# Side-chain chemistry of a minibinder against a DUF1857 protein

A site that mixes aromatic, aliphatic and charged side chains poses a double problem: a binder must cover the nonpolar surface while supplying partners for the polar groups it takes away from water. The site on the target, a DUF1857 family protein from Undibacterium, was of this kind, and the starting binder was a helical protein of 63 residues.

Target sequence: MKFEHLVAINDLSNPAIPVISRAELWRGLVLRAEMPKLFIPYLDDALIEDRTEVSMQRRLRYGELVVTDTVTLTHQQHVHYDVPAQGEIPPSTMRMTIEEPQPLALFVRFVYDDHLPDSDDAEQKMMNDYRRSAYQAADVDTVSQIRQLAESGQLDGHFNG

Starting binder: MTKLKERFKELNADPGASAKFIAVQQASDKEEKLRKFRRFLEAMGFSPEEVEELVEEMRELFS

Predicted structure:
């Protein structure tokens, strides 16, 4: 099943909202992958392994629980997270895609895919609704954090990772 | 919004975190779902009190 959510970055009709560039947005999305603790308050540790310009392996720790993923980067277009099957953890993906239908009218499309068929079962639908709500809230928080980093001058493109 | 819904936001904020709940969702029956959910919450370092509250809220959703 796929969960899709489009979040506006800029609102050009609202002068109270500072405008973020595509380059700043891109650096924010990359930083989320490289330093996820800035975005995910309940993540305890992240270790980046096998880093290239277009990919990284990550080891993420939540208490005693460790999950690994592979992140791939397509410059100023999208960040793709791939969680492989591991132990009791089934495979899943998440992709963040920059969309710019007009200059500076920036959006991020979040797509979560668990590779499972849709279900008519009431329990499964309820659990899917909980997941959808959580994803949507996390996406809003991601964009809010990127905006805060941009406004504080922290998205100038020089990050250790 | 219930405590479970608020905690689901926290538990699913990243693909790695959400993968654990996908595993819970795929368990064969309600009791196995609750056992997996408990194990993941404990592994993630939730207090015993929070674990029991969240597991009980999930049990009520299945009833």
């Amino acid at each position: 099943m796929k969960f899709e959510h489009l979040v506006a970055i800029n609102d050009l009709s609202n002068p109270a909202i500072p405008v973020i560039s595509r380059a700043e947005l891109w650096r924010g999305l990359v930083l989320r992958a490289e330093m996820p603790k800035l975005f995910i308050p309940y993540l305890d540790d992240a270790l980046i392994e096998d880093r290239t310009e277009v990919s990284m392996q990550r080891r993420l720790r939540y208490g005693e629980l460790v999950v690994t993923d592979t992140v791939t980067l397509t410059h100023q277009q999208h960040v793709h997270y791939d969680v492989p099957a591991q132990g009791e953890i089934p495979p899943s993906t998440m992709r963040m895609t920059i969309e710019e239908p007009q200059p500076l009218a920036l959006f991020v499309r979040f797509v979560y895919d668990d590779h499972l068929p849709d279900s008519d079962d009431a329990e499964q639908k309820m659990m899917n609704d909980y997941r959808r709500s959580a994803y949507q809230a996390a996406d809003v928080d991601t964009v809010s954090q990127i905006r805060q980093l941009a406004e504080s001058g922290q998205l100038d493109g020089h990050f250790n990772g | 919004m219930t405590k479970l819904k608020e905690r689901f936001k926290e538990l699913n904020a990243d693909p790695g975190a959400s993968a654990k709940f996908i595993a819970v969702q795929q368990a064969s029956d309600k009791e196995e779902k609750l056992r997996k959910f408990r194990r993941f919450l404990e592994a993630m370092g939730f207090s015993p009190e929070e674990v029991e509250e969240l597991v009980e809220e999930m049990r009520e959703l299945f009833s």

All structures and binding effects described here were computed rather than measured. Each variant was built on and compared with the best design so far, termed the reference. Residues belong to the binder unless assigned to the target.

## Helix 2 and the flanking helices

The substitution A23->D replaced a helix 2 alanine that grazed target E88 and P90. Compared with the reference, the variant showed a predicted gain in affinity and was carried forward. The aspartate lay against target E88, a pairing of like charges that did not explain the gain.

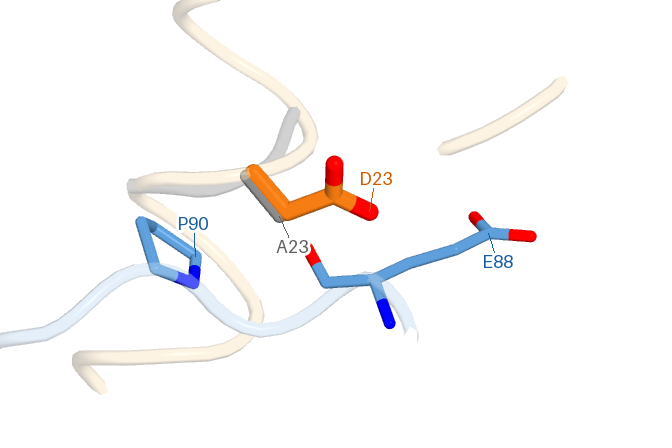
A23->D beside target E88 and P90, with the old side chain gray, the new one orange and target residues blue. Throughout, dashed lines are the polar contacts of just the one model drawn; only those that persist from model to model count as bonds in the text.

D23->P and Q25->Y changed that aspartate together with a glutamine that hydrogen-bonded to target Q124, N128 and R131. The essential prediction was a greatly weakened interaction. No reliable bound arrangement emerged. Proline may have distorted the helix, or tyrosine disrupted the hydrogen bonds, but the effects were not separable.

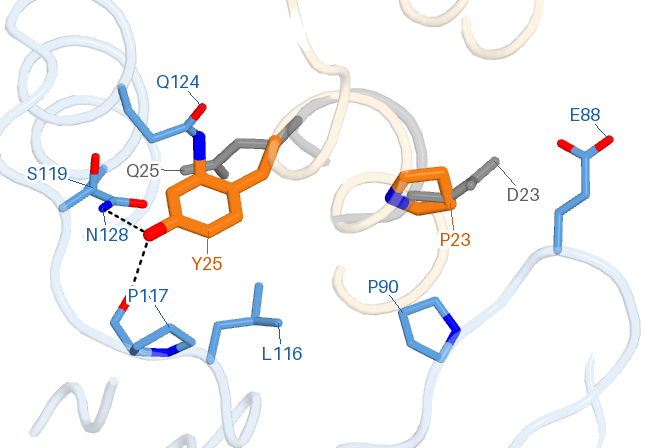
D23->P and Q25->Y with target E88, P90, L116, Q124 and N128.

K30->Y exchanged a helix 3 lysine resting against target E123. The model estimated that it diminished binding. Tyrosine found no lasting partner, and the salt bridge from D14 to target R32 disappeared, possibly reflecting a wider shift of the binder.

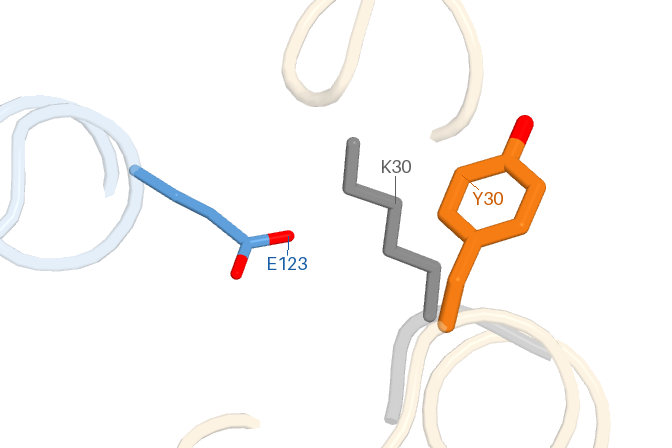
K30->Y beside target E123.

N12->L, Q25->V, M44->D and F62->W were introduced together. Besides the polar network of Q25, they altered the contacts of N12 with target A134 and Y135, M44 with target Y62, and F62 with target E123 and M127. The predicted outcome for engagement was a large loss. The complex could not be placed with confidence, and no single substitution could be blamed, although valine cannot reproduce glutamine's side-chain hydrogen bonds.

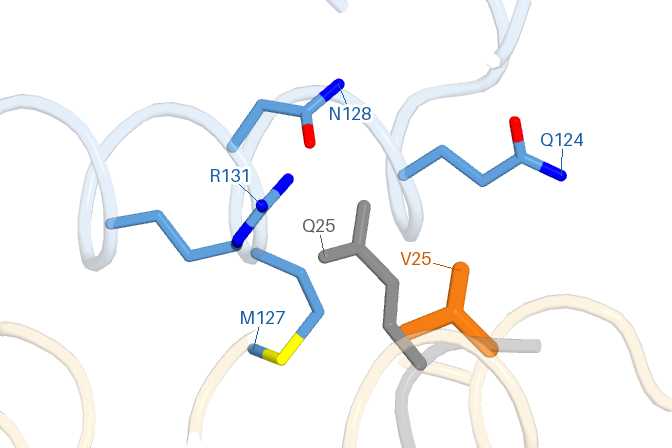
Q25->V with target Q124, M127, N128 and R131.

F40->M removed a helix 3 ring that leaned on target L65. Introducing it left predicted affinity about the same, and F40 was retained. Methionine made no persistent contact, but M44 reached target L65 and A19 met target V83, perhaps in compensation.

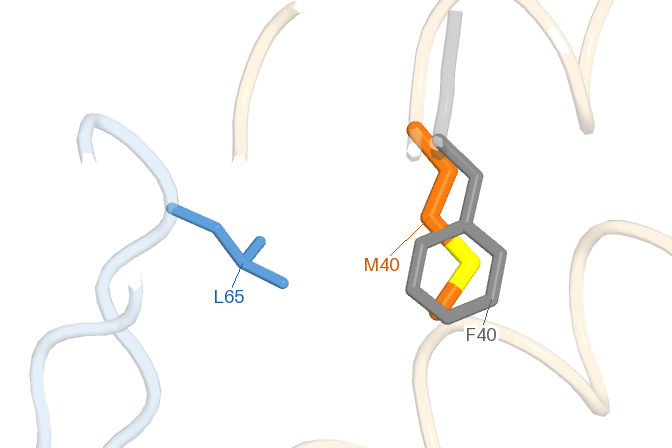
F40->M beside target L65.

## The target's helical face and the region around its Y62

N12->G deleted the helix 1 side chain lying against target A134 and Y135. Upon this substitution, the complex was predicted to form less readily. Glycine only brushed target Y135; lost packing or a more flexible helix could have been responsible.

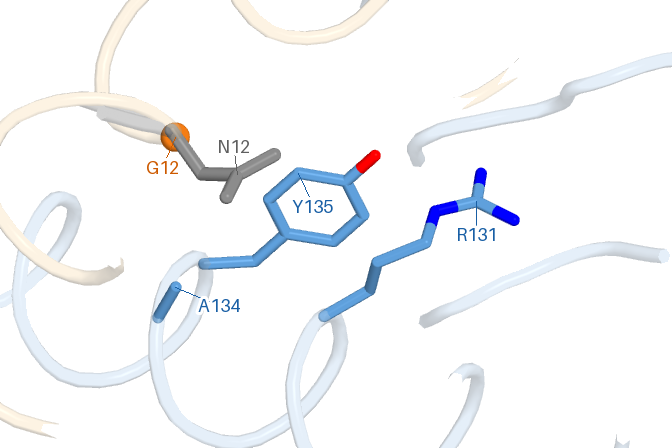
N12->G with target R131, A134 and Y135.

Q25->D put a shorter, charged side chain in place of the amide bonded to target Q124, N128 and R131. Relative to the reference, the variant showed a large loss of predicted affinity. Aspartate kept a hydrogen bond to target Q124 and formed a salt bridge with target R131, but no longer engaged target M127 or N128. Neighboring I22 also lost its contact with target R131. Charge pairing apparently could not replace glutamine's reach and its ability to both donate and accept hydrogen bonds.

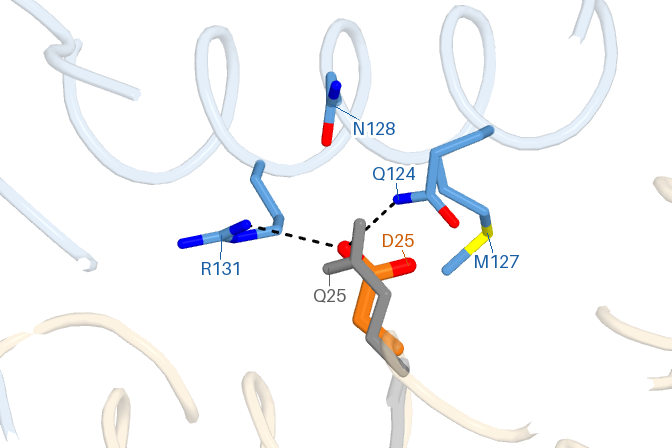
Q25->D with target Q124, M127, N128 and R131.

M44->I placed a branched residue in helix 3 where methionine had touched target Y62. The main finding was an essentially unaltered predicted interaction, so the reference stood. Isoleucine met target Y42 instead, as did L11 and F46, suggesting an even exchange of packing between tyrosines.

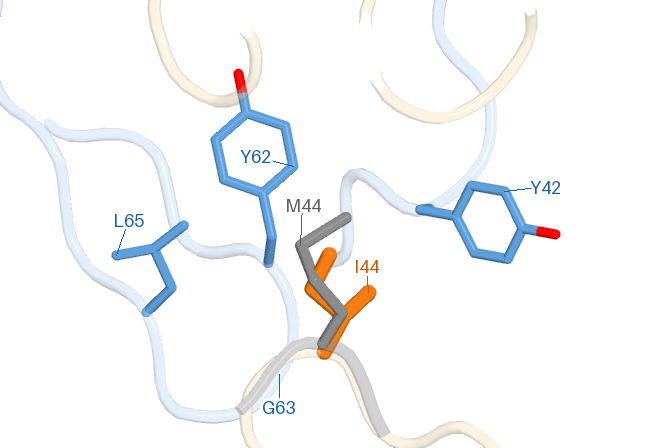
M44->I with target Y42, Y62, G63 and L65.

Q25->T and A43->H altered the hydrogen-bonding glutamine and an alanine whose backbone paired with that of target E64. The model estimated that binding fell sharply. Histidine preserved the backbone bond, whereas threonine retained only packing against target M127. The lost polar network was the likelier cause, though this variant did not isolate it.

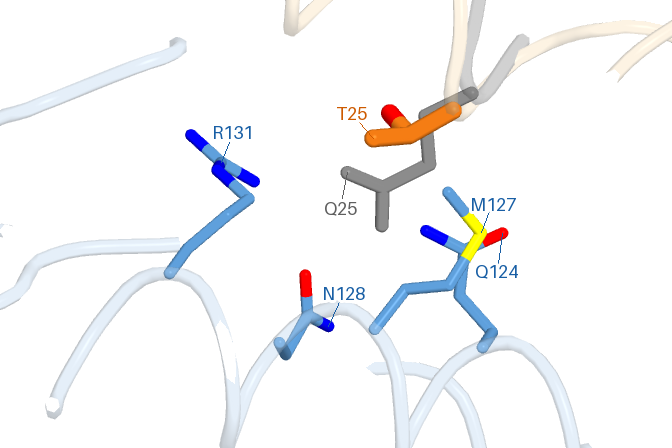
Q25->T with target Q124, M127, N128 and R131.

## The target's strands and the adjoining loops

G16->E and M44->R changed a helix 2 glycine that skimmed target Y62, V67 and V83, and the methionine on target Y62. The computed outcome for engagement was an improvement, and both entered the reference. E16 formed a salt bridge with target R58 and spread across target L60, Y62, V67 and V83, despite the nearby like charge of target D69. R44 lay along target Y62 and L65. Either set of added contacts could have helped.

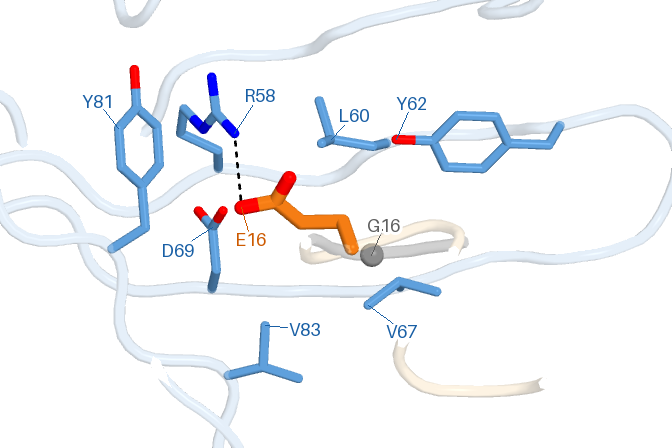
G16->E with target R58, L60, Y62, V67, D69 and V83.

N12->V and A17->L made two positions more hydrophobic, the first facing target Y135 and the second target Y62. Introducing them raised predicted affinity, and this variant became the reference. Leucine spanned target Y42 and Y62, valine made only glancing contact with target A134 and Y135, and D14 regained the salt bridge to target R32 lost in the preceding step. Leucine's coverage of both rings was a plausible, unisolated cause.

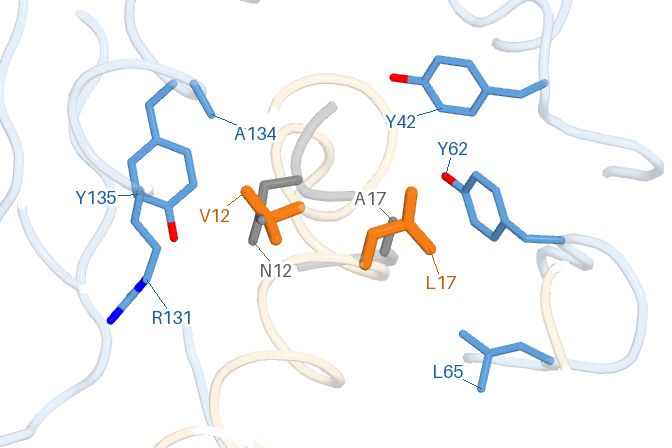
N12->V and A17->L with target Y42, Y62, A134 and Y135.

## Around target Y130 and E123

L4->I swapped the helix 1 leucine on target Y130 for its isomer. With this change, the modelled complex formed less readily. Isoleucine scarcely reached the ring, suggesting that branching nearer the backbone fitted this contact poorly.

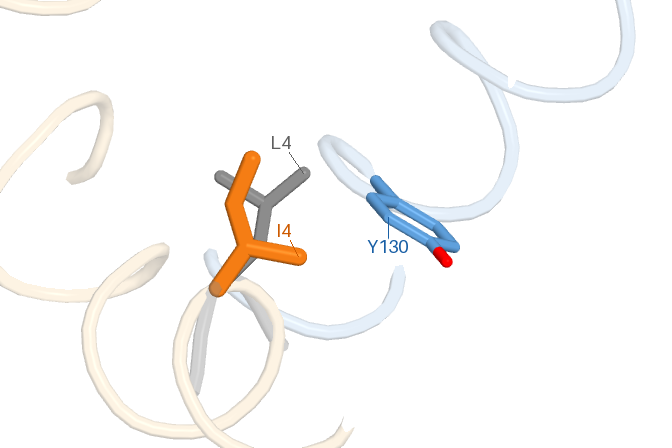
L4->I beside target Y130.

K30->P replaced a lysine that by then had no stable target contact. Against the reference, predicted affinity was about unchanged, and proline was not adopted. It likewise stayed clear of the target. Its tolerance suggested that the earlier tyrosine penalty was not simply a matter of lost charge.

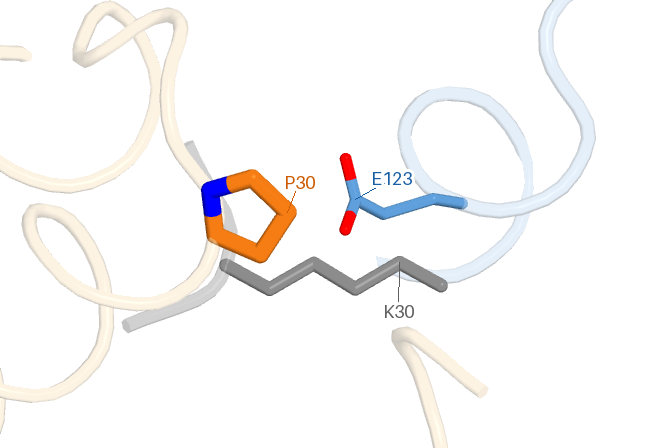
K30->P beside target E123.

## The junction of helices 1 and 2 and its surroundings

F8->M, A13->G, E16->G and F62->L reduced four side chains. F8 had touched target Y130, R131 and A134; A13 had only marginal contacts; E16 had paired with target R58; and F62 had rested on target E123 and M127. The central result was a stronger predicted interaction, and all four were kept. M8 held target Y130 and R131, L62 preserved its predecessor's contacts, and G16 gave up the salt bridge. G13 and K9 gained backbone hydrogen bonds to target Y42. Reduced bulk may have permitted a closer fit, but credit belonged to the combination.

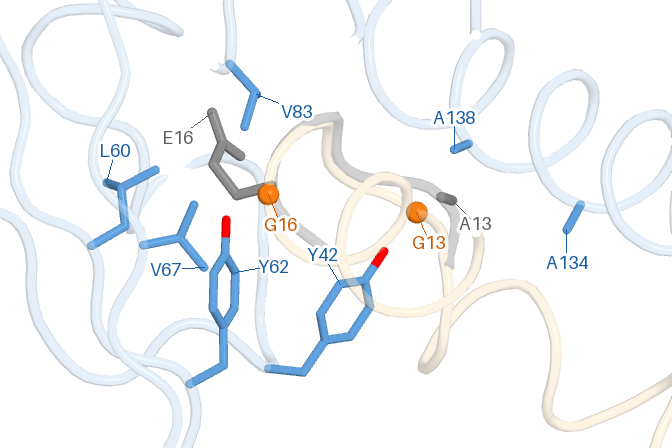
A13->G and E16->G with target Y42, Y62, V67, V83, A134 and A138.

E10->R and I22->G changed a glutamate on target Y42 and an isoleucine nestled among target P90, D114 and R131. The model estimated that binding was greatly diminished. Arginine still touched target Y42, whereas glycine hardly met target R131. Lost isoleucine packing or a loosened helix seemed the likelier cause, despite new hydrogen bonds from S18 to target R131, although the charge reversal could have contributed.

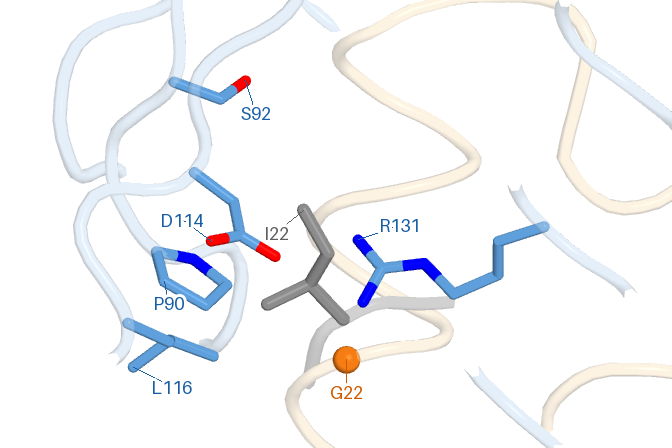
I22->G with target P90, S92, D114, L116 and R131.

E10->W, G16->K, L17->R and A19->S altered residues facing the target's loops and strands: E10 on target Y42, G16 near target V67, L17 on target Y42 and Y62, and A19 on target V83. The predicted outcome for engagement was a severe loss. No dependable complex was obtained, so crowding and burial of positive charge remained conjectures.

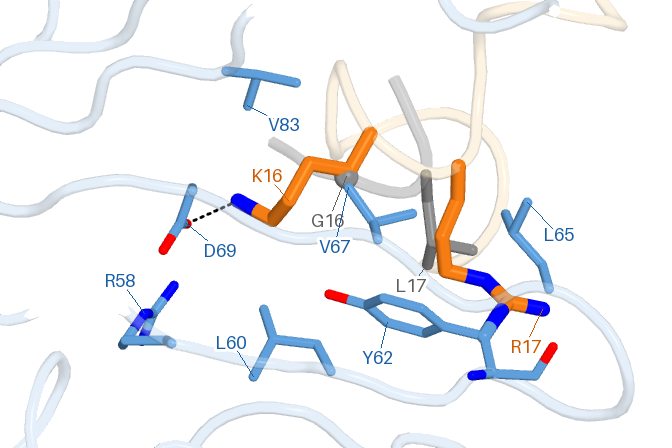
G16->K and L17->R with target R58, L60, Y62, L65, V67, D69 and V83.

## The interface as a whole

The best design was the variant that introduced F8->M, A13->G, E16->G and F62->L. It also inherited N12->V, A17->L, A23->D and M44->R, while position 16 had returned to its original glycine. It was predicted to bind far better than the starting binder, with a confidently modelled interface.

Final binder: MTKLKERMKELVGDPGLSAKFIDVQQASDKEEKLRKFRRFLEARGFSPEEVEELVEEMRELLS

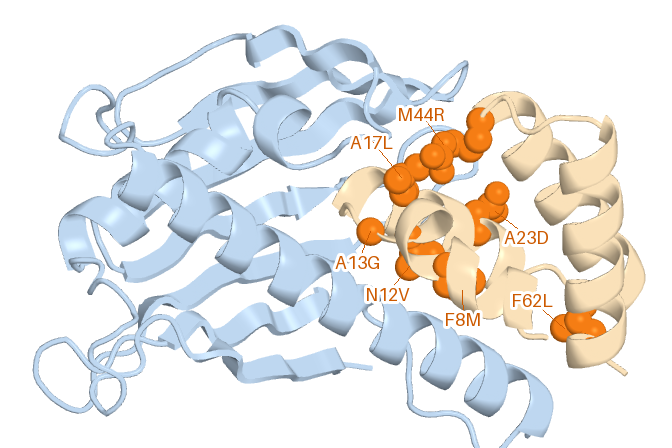
The final complex, with the target pale blue, the binder pale orange and side chains differing from the start as orange spheres.

The predictions favored glutamine at binder position 25, hydrogen-bonded to target Q124, N128 and R131; every variant replacing it fared much worse, although only aspartate was tested alone. They also favored shaped nonpolar contacts: leucine at 4 on target Y130 and, on the evidence of combined substitutions, isoleucine at 22 by target P90 and leucine at 17 across target Y42 and Y62. Aspartate was preferred to alanine at 23 for unclear reasons.

Methionine at 8, valine at 12, glycine at 13, arginine at 44 and leucine at 62 were supported only in combination, and both glycine and glutamate at 16 appeared in improved designs. Salt bridges from K9, D14, K33 and K36 to target D141, R32, E123 and E88, respectively, were present but untested. The predictions argued against isoleucine at 4, glycine at 12 and tyrosine at 30 and, less directly, against glycine at 22, proline at 23 and positive charges at 16 and 17.